# Minibinder edits against a Myxococcota CBS-domain protein

The target was a putative signal transduction protein with CBS domains from Myxococcota, and this sequence may be one domain of it: MRVQEIMTADPTVLKPEDTLARADEEMMLGDIRHLPVVDRQGLLLGILSHRDVLAAGDGLDLPVSEYMAEDLVTVGPEVAAHEAAYLILRYAIGSVPVVDDDGHLVGIVTQTDFVRAAYGLLGGKVPVDQIELEEREADRV

The starting design was a 68-residue minibinder: SDPEERAAILAVAARDFMERYGARRVTIVLRGPDGEEGVVEYERDDEPWDSLYDRLLDALEELARAAQ

Structure prediction before any mutation:
């Protein structure tokens, strides 16, 4: 399956001049932990996490461009979904922006999207990777 | 279908489970069509997350080979 099949297309975005207060409000209202930051043409500039907002403390009137991450790991929409999952795992990140060949944002794929994909696979019988998660899986409690 | 796809999905789902429940260890039991089992044990603080992917991929490829 491809990234474009599981991603959130046309995600909520920020502009670099938006305030952290606005970002916090958008995250709270949408139940979103990461927001892409784009320019007027939709070119991806960065990504802001709720953790970045919290790190700013009382600086909620500051622009998102001062706190956003700019050294991004991205994928194209035609990339195999497992490659985006590998990047999530390898870099210990929660989301990967999806960009076209020109660097314009077309979506975002998250850890949650893969959990949802796992539900889809478990709903159909799969002979090789049938999983029982209820009593054999962890010493967590 | 593709072991790489399944390993990736399972690894991210296992990470999500461990993060949500605060589990330090997880045991994942994979079952093949003839009742073969692959068992993967993972401990979150001793290994990077991509090692979980590698172990799941190895186990799934072994089960797929045994099914032929």
């Amino acid at each position: 399956m491809r990234v474009q099949e599981i991603m959130t297309a046309d995600p909520t975005v920020l502009k670099p001049e938006d305030t952290l207060a606005r970002a916090d409000e958008e995250m709270m209202l949408g139940d979103i932990r990461h927001l892409p930051v784009v320019d007027r043409q939709g070119l991806l500039l960065g990504i802001l996490s709720h953790r970045d907002v919290l790190a700013a403390g009382d600086g909620l009137d500051l622009p998102v461009s001062e706190y956003m991450a700019e050294d991004l790991v991205t994928v194209g929409p035609e990339v195999a979904a497992h490659e985006a999952a590998y990047l999530i795992l390898r870099y210990a990140i929660g989301s990967v922006p999806v960009v076209d060949d020109d660097g314009h944002l077309v979506g975002i794929v998250t850890q949650t999207d893969f959990v949802r994909a796992a539900y889809g696979l478990l709903g159909g019988k799969v002979p090789v990777d049938q999983i029982e998660l209820e009593e054999r899986e962890a010493d967590r409690v | 279908s593709d072991p790489e796809e399944r390993a990736a999905i399972l690894a991210v789902a296992a990470r999500d489970f461990m993060e949500r429940y605060g589990a330090r260890r997880v045991t994942i039991v994979l079952r093949g069509p003839d009742g073969e089992e692959g068992v993967v044990e993972y401990e979150r603080d001793d290994e990077p997350w991509d090692s979980l992917y590698d172990r799941l991929l190895d186990a799934l490829e072994e089960l797929a080979r045994a099914a032929q």

The binder's helix 1 lay across two helical stretches of the target, His82 to Arg90 and Gln111 to Leu121. Its helix 2 met the first of these, and its strand 1 ran beside the target's C-terminal stretch. All structures and binding effects described here were computed, and none was observed experimentally.

## The binder's loop, strand 1 and N-terminal end

The first trial, A23L, changed a binder loop alanine that had no steady contact with the target. Predicted binding held. Leucine found no lasting partner either, so its extra hydrophobic surface probably went unused, and the edit was not kept.

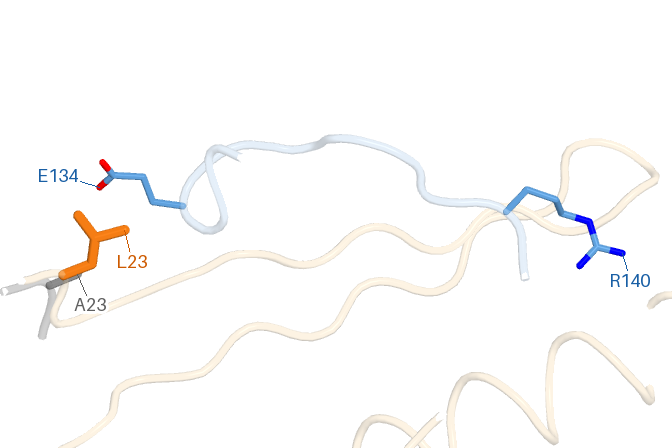
A23L near the target's Glu134 and Arg140, with the old side chain gray, the new one orange and target residues blue. Only one of the repeated predictions is pictured each time, with dashes for its possible hydrogen bonds; the text follows the consensus of the predictions, so the two can differ.

R31D reversed a charge on strand 1, where arginine had a salt bridge to the target's Glu132 and a backbone hydrogen bond to Gln130. Per the model, it probably did little to affinity. The binder shifted and Asp31 kept neither interaction, which suggests that both were dispensable. Arg31 stayed.

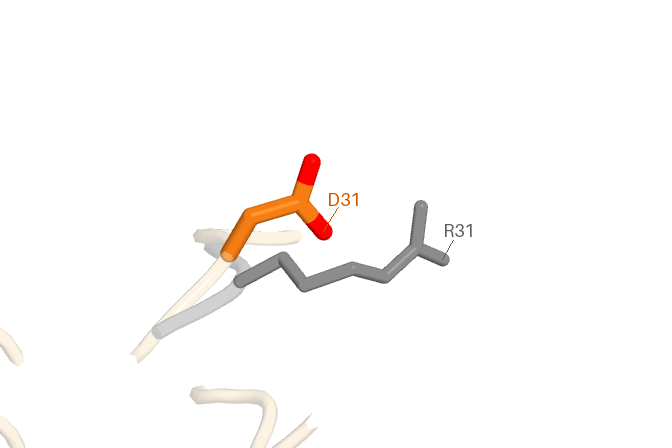
R31D, with the old binder laid onto the new pose and no target residue close enough to draw.

E5T replaced a glutamate early in helix 1 that rested against the target's Met1 and hydrogen-bonded to its backbone. Upon this edit, the complex was predicted to form about as readily. Threonine still touched Met1 without the hydrogen bond, so that bond appeared to be optional. The edit was not adopted.

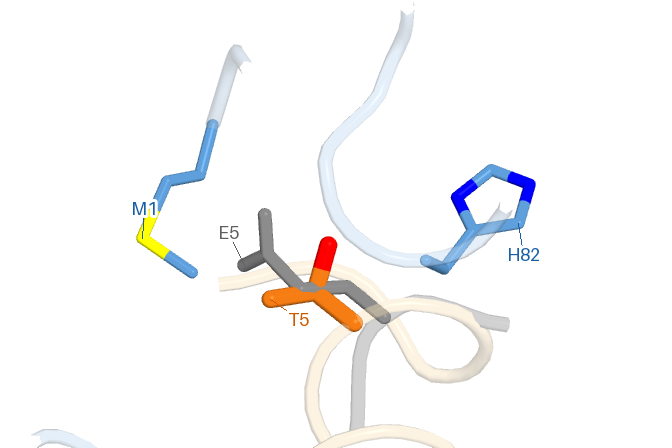
E5T beside the target's Met1 and His82.

## Helix 1 across the target's helices

D16A removed a carboxylate that hydrogen-bonded to the target's Gln111, from a residue that also lay against Val115. With alanine in place, the target was predicted to be engaged less well than by the best design so far. The variant could not be placed reliably. Alanine's side chain cannot accept a hydrogen bond, a likely cause of the loss, and Asp16 was retained.

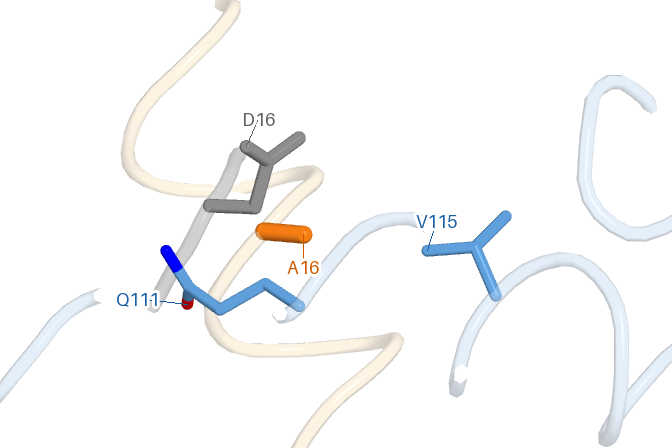
D16A with the target's Gln111 and Val115.

F17L changed a helix 1 phenylalanine that only grazed the target's Ala138. It made no clear difference to computed binding. In a shifted pose, Leu17 met Val115, and the binder's Glu5, Tyr21 and Val29 gained contact with the target's His82, Leu133 and Gln130, respectively. The binder's Asp50 no longer rested on Tyr86. These changes apparently brought no net benefit, and the edit was set aside.

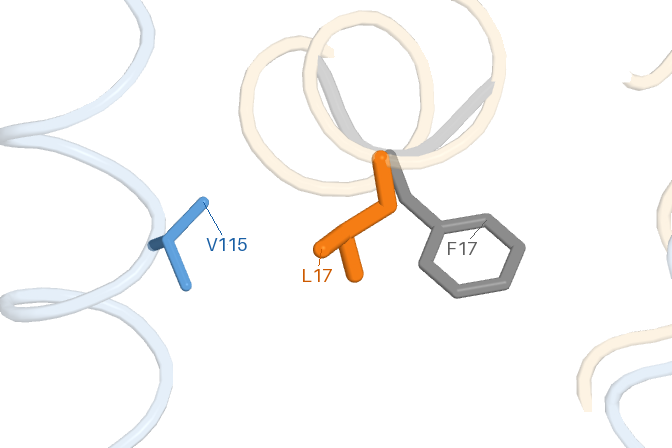
F17L by the target's Val115, with the old binder laid onto the new pose.

L10Y put an aromatic ring where the binder's leucine had touched the target's Ile131. Modelled binding stayed level. The binder moved, and tyrosine lay against Ala118 and Leu121 instead, seemingly exchanging one hydrophobic contact for another of similar value. Leu10 remained.

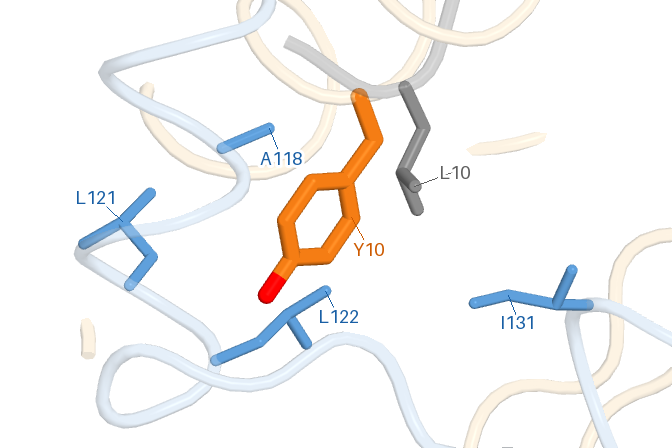
L10Y among the target's Ala118, Leu121, Leu122 and Ile131.

R15H replaced a helix 1 arginine that hydrogen-bonded to Gln111 and to the backbone of Ile88 and Ile93 on the target, while touching Ala92. According to the model, it probably lowered affinity. No dependable placement emerged. Histidine is shorter, stiffer and mostly uncharged, so it may have been unable to reach the backbone carbonyls that suit a long, positive side chain. The edit was dropped.

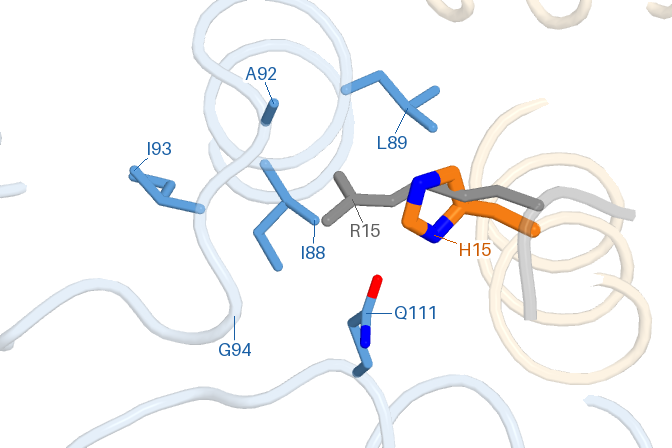
R15H with the target's Ile88, Ala92, Ile93 and Gln111.

E19Q turned another of the binder's hydrogen-bond partners for the target's Gln111 from an acid into an amide. The complex was then expected to form less readily. The binder's position became uncertain. Glutamine has the same reach but accepts hydrogen bonds more weakly, so the charged carboxylate may have mattered. Glu19 was kept.

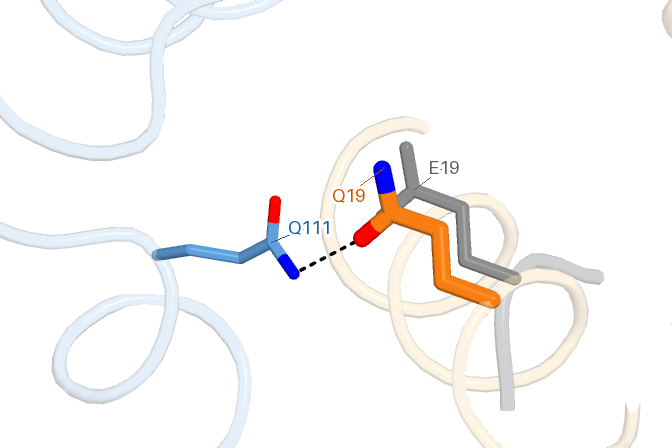
E19Q beside the target's Gln111.

V12A trimmed a binder valine nestled among the target's Ala85, Leu89, Gln111 and Phe114. With this edit in place, predicted engagement was far poorer than for the best design so far. The model gave no trustworthy arrangement of the complex. Losing two methyl groups probably left a gap in this largely hydrophobic pocket, and the edit was discarded.

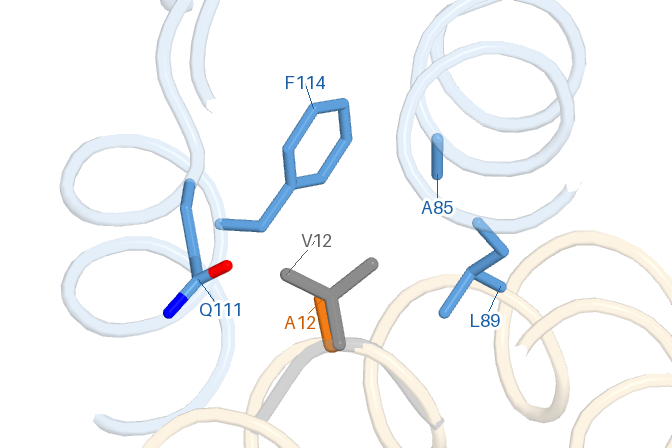
V12A with the target's Ala85, Leu89, Gln111 and Phe114, the variant laid onto the earlier design's pose.

## Strand 1 and the target's C-terminal stretch

I28V shortened a strand 1 isoleucine that had no persistent target contact. It left predicted binding much the same. The pose shifted, but valine also stayed clear of the target, and both residues suit a strand. The edit was not carried forward.

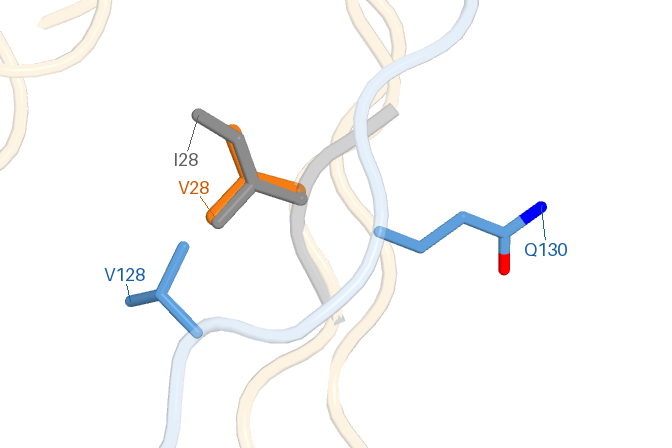
I28V near the target's Val128 and Gln130, with the old binder laid onto the new pose.

R25I removed a binder arginine that formed a salt bridge with the target's Asp139. Computed binding held here too. The binder moved and isoleucine made no steady contact. The bridge may have been worth little, as is common for ion pairs exposed to water. Arg25 stayed.

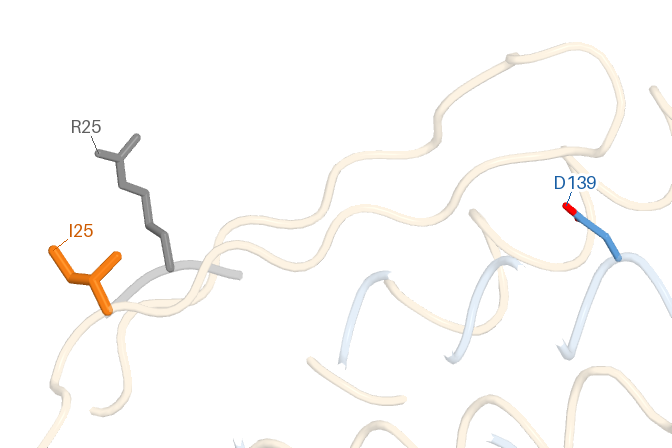
R25I near the target's Asp139.

## Along helix 1, from Glu5 to Tyr21

E5N returned to the binder glutamate that touched and hydrogen-bonded to the target's Met1. Per the model, it probably reduced affinity. The variant had no reliable pose. Since threonine had managed without the hydrogen bond, losing that bond would not explain the result. Asparagine might have covered Met1 less well, but the contacts did not settle this. The edit was rejected.

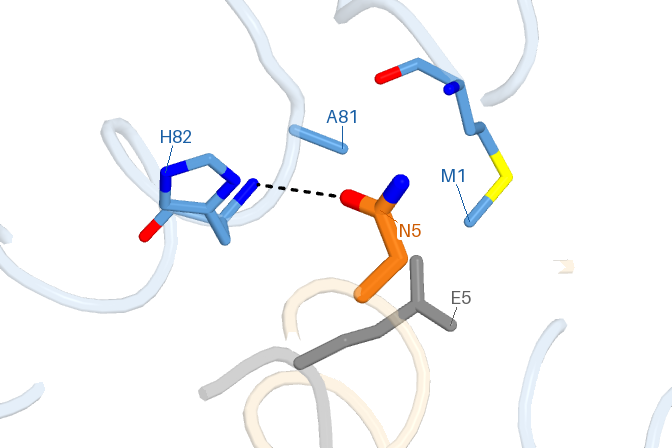
E5N with the target's Met1, Ala81 and His82.

D16L put a hydrophobic side chain in place of the binder aspartate that bonded to the target's Gln111 and touched Val115. Upon this edit, the complex was predicted to form far less readily. It could not be modelled with confidence. Like alanine, leucine offers Gln111 no side-chain hydrogen bond, and its bulk may also have crowded a polar spot. Asp16 again stayed.

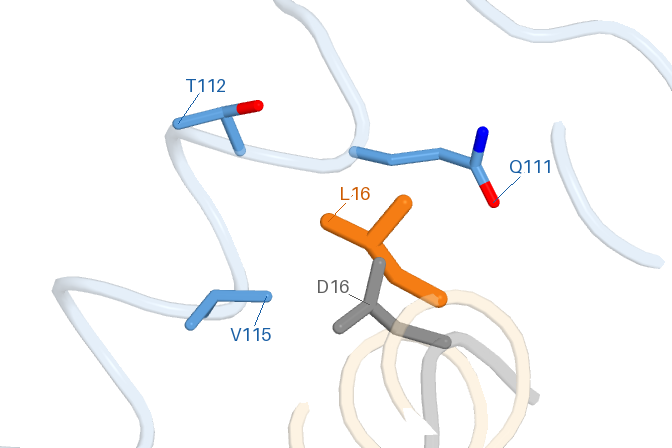
D16L with the target's Gln111, Thr112 and Val115.

E19D kept the charge of the binder glutamate that bonded to the target's Gln111, but shortened it by one carbon. With aspartate in place, modelled engagement fell below that of the best design so far. The placement was again doubtful. Together with E19Q, this suggested that the position needed both glutamate's charge and its reach, and the edit was dropped.

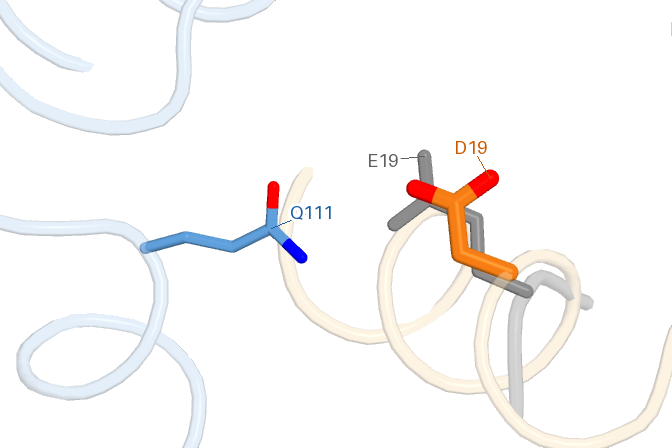
E19D beside the target's Gln111.

Y21E swapped a helix 1 tyrosine with no steady target contact for an acid. It made predicted binding stronger. The pose shifted, yet Glu21 had no lasting partner either, so the contacts did not explain the gain. The Y21E variant became the best design so far.

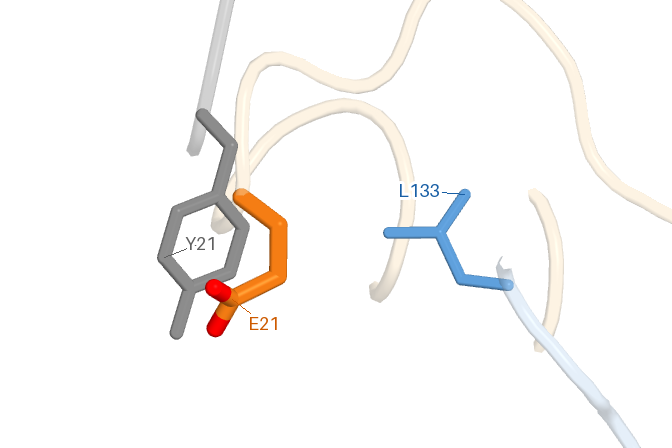
Y21E near the target's Leu133.

## The target surface from Tyr86 to Ile93

D50T, made on the Y21E design, changed a helix 2 aspartate that lay against the target's Tyr86 and Arg90 and, in that design, formed a salt bridge with Arg90. The model indicated that binding improved. Threonine gave up the bridge but touched both residues and added Leu89. As the pose shifted, the binder's Glu5, Val12 and Ile28 gained contact with the target's His82, Ile88 and Ile131, respectively. A neutral side chain with a methyl group probably suited this partly hydrophobic patch better than a charge did. The edit was kept.

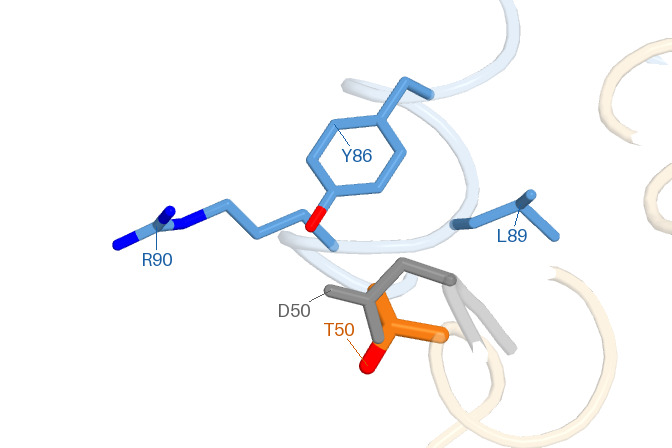
D50T with the target's Tyr86, Leu89 and Arg90.

R15K, made on Y21E+D50T, replaced the binder arginine that touched the target's Ala92 and bonded to Gln111 and the backbone of Ile88 and Ile93. Per the model, it probably boosted affinity. Lysine kept the bonds to Ile93 and Gln111 and lay against Ile88, Ala92 and Gln111, without the bond to Ile88. The binder shifted, bringing its Trp49 onto Ala92 and its Tyr53 onto Leu89, while its Ile28 left Ile131. Unlike histidine, lysine preserves length and charge, and its smaller tip may have let helix 2 settle closer. This edit was also kept.

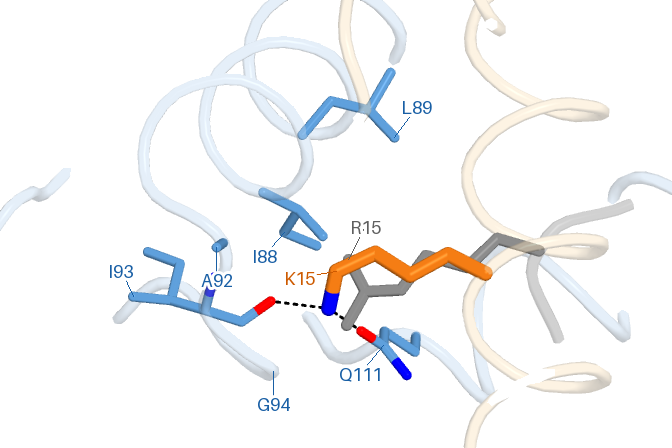
R15K with the target's Ile88, Ala92, Ile93 and Gln111.

## The resulting complex

The best design overall was R15K+Y21E+D50T, with a confidently modelled interface and far better predicted binding than the start: SDPEERAAILAVAAKDFMEREGARRVTIVLRGPDGEEGVVEYERDDEPWTSLYDRLLDALEELARAAQ

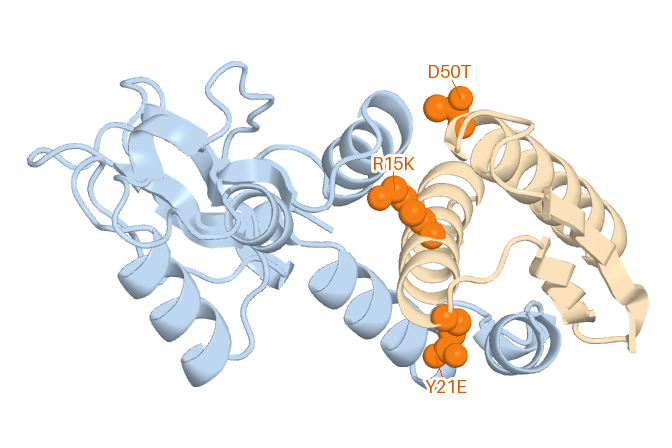
The whole final complex, with the target pale blue, the binder pale orange and the side chains changed by R15K+Y21E+D50T as orange spheres.

## What the target wants from a binder

The predictions favored a helix that fills the target's pocket at Ala85, Ile88, Leu89 and Phe114 with Val12 and surrounds the target's Gln111 with polar partners. Binder position 15 suited a long, positive side chain, with lysine ahead of arginine. Position 16 suited aspartate, which in the final model also formed a salt bridge with the target's Arg33, and position 19 suited glutamate. Threonine was preferred to aspartate at 50, facing the target's Tyr86, Leu89 and Arg90, and glutamate to tyrosine at 21, for reasons that remained unclear. The binder's Ile9, Trp49 and Tyr53 supplied further hydrophobic contact but were never varied.

The edits tried at binder positions 10, 17, 23, 25, 28 and 31 had little computed effect, even when a salt bridge was lost. The predictions argued against shrinking Val12, making position 16 nonpolar, shortening or neutralizing Glu19, and placing histidine at 15 or asparagine at 5.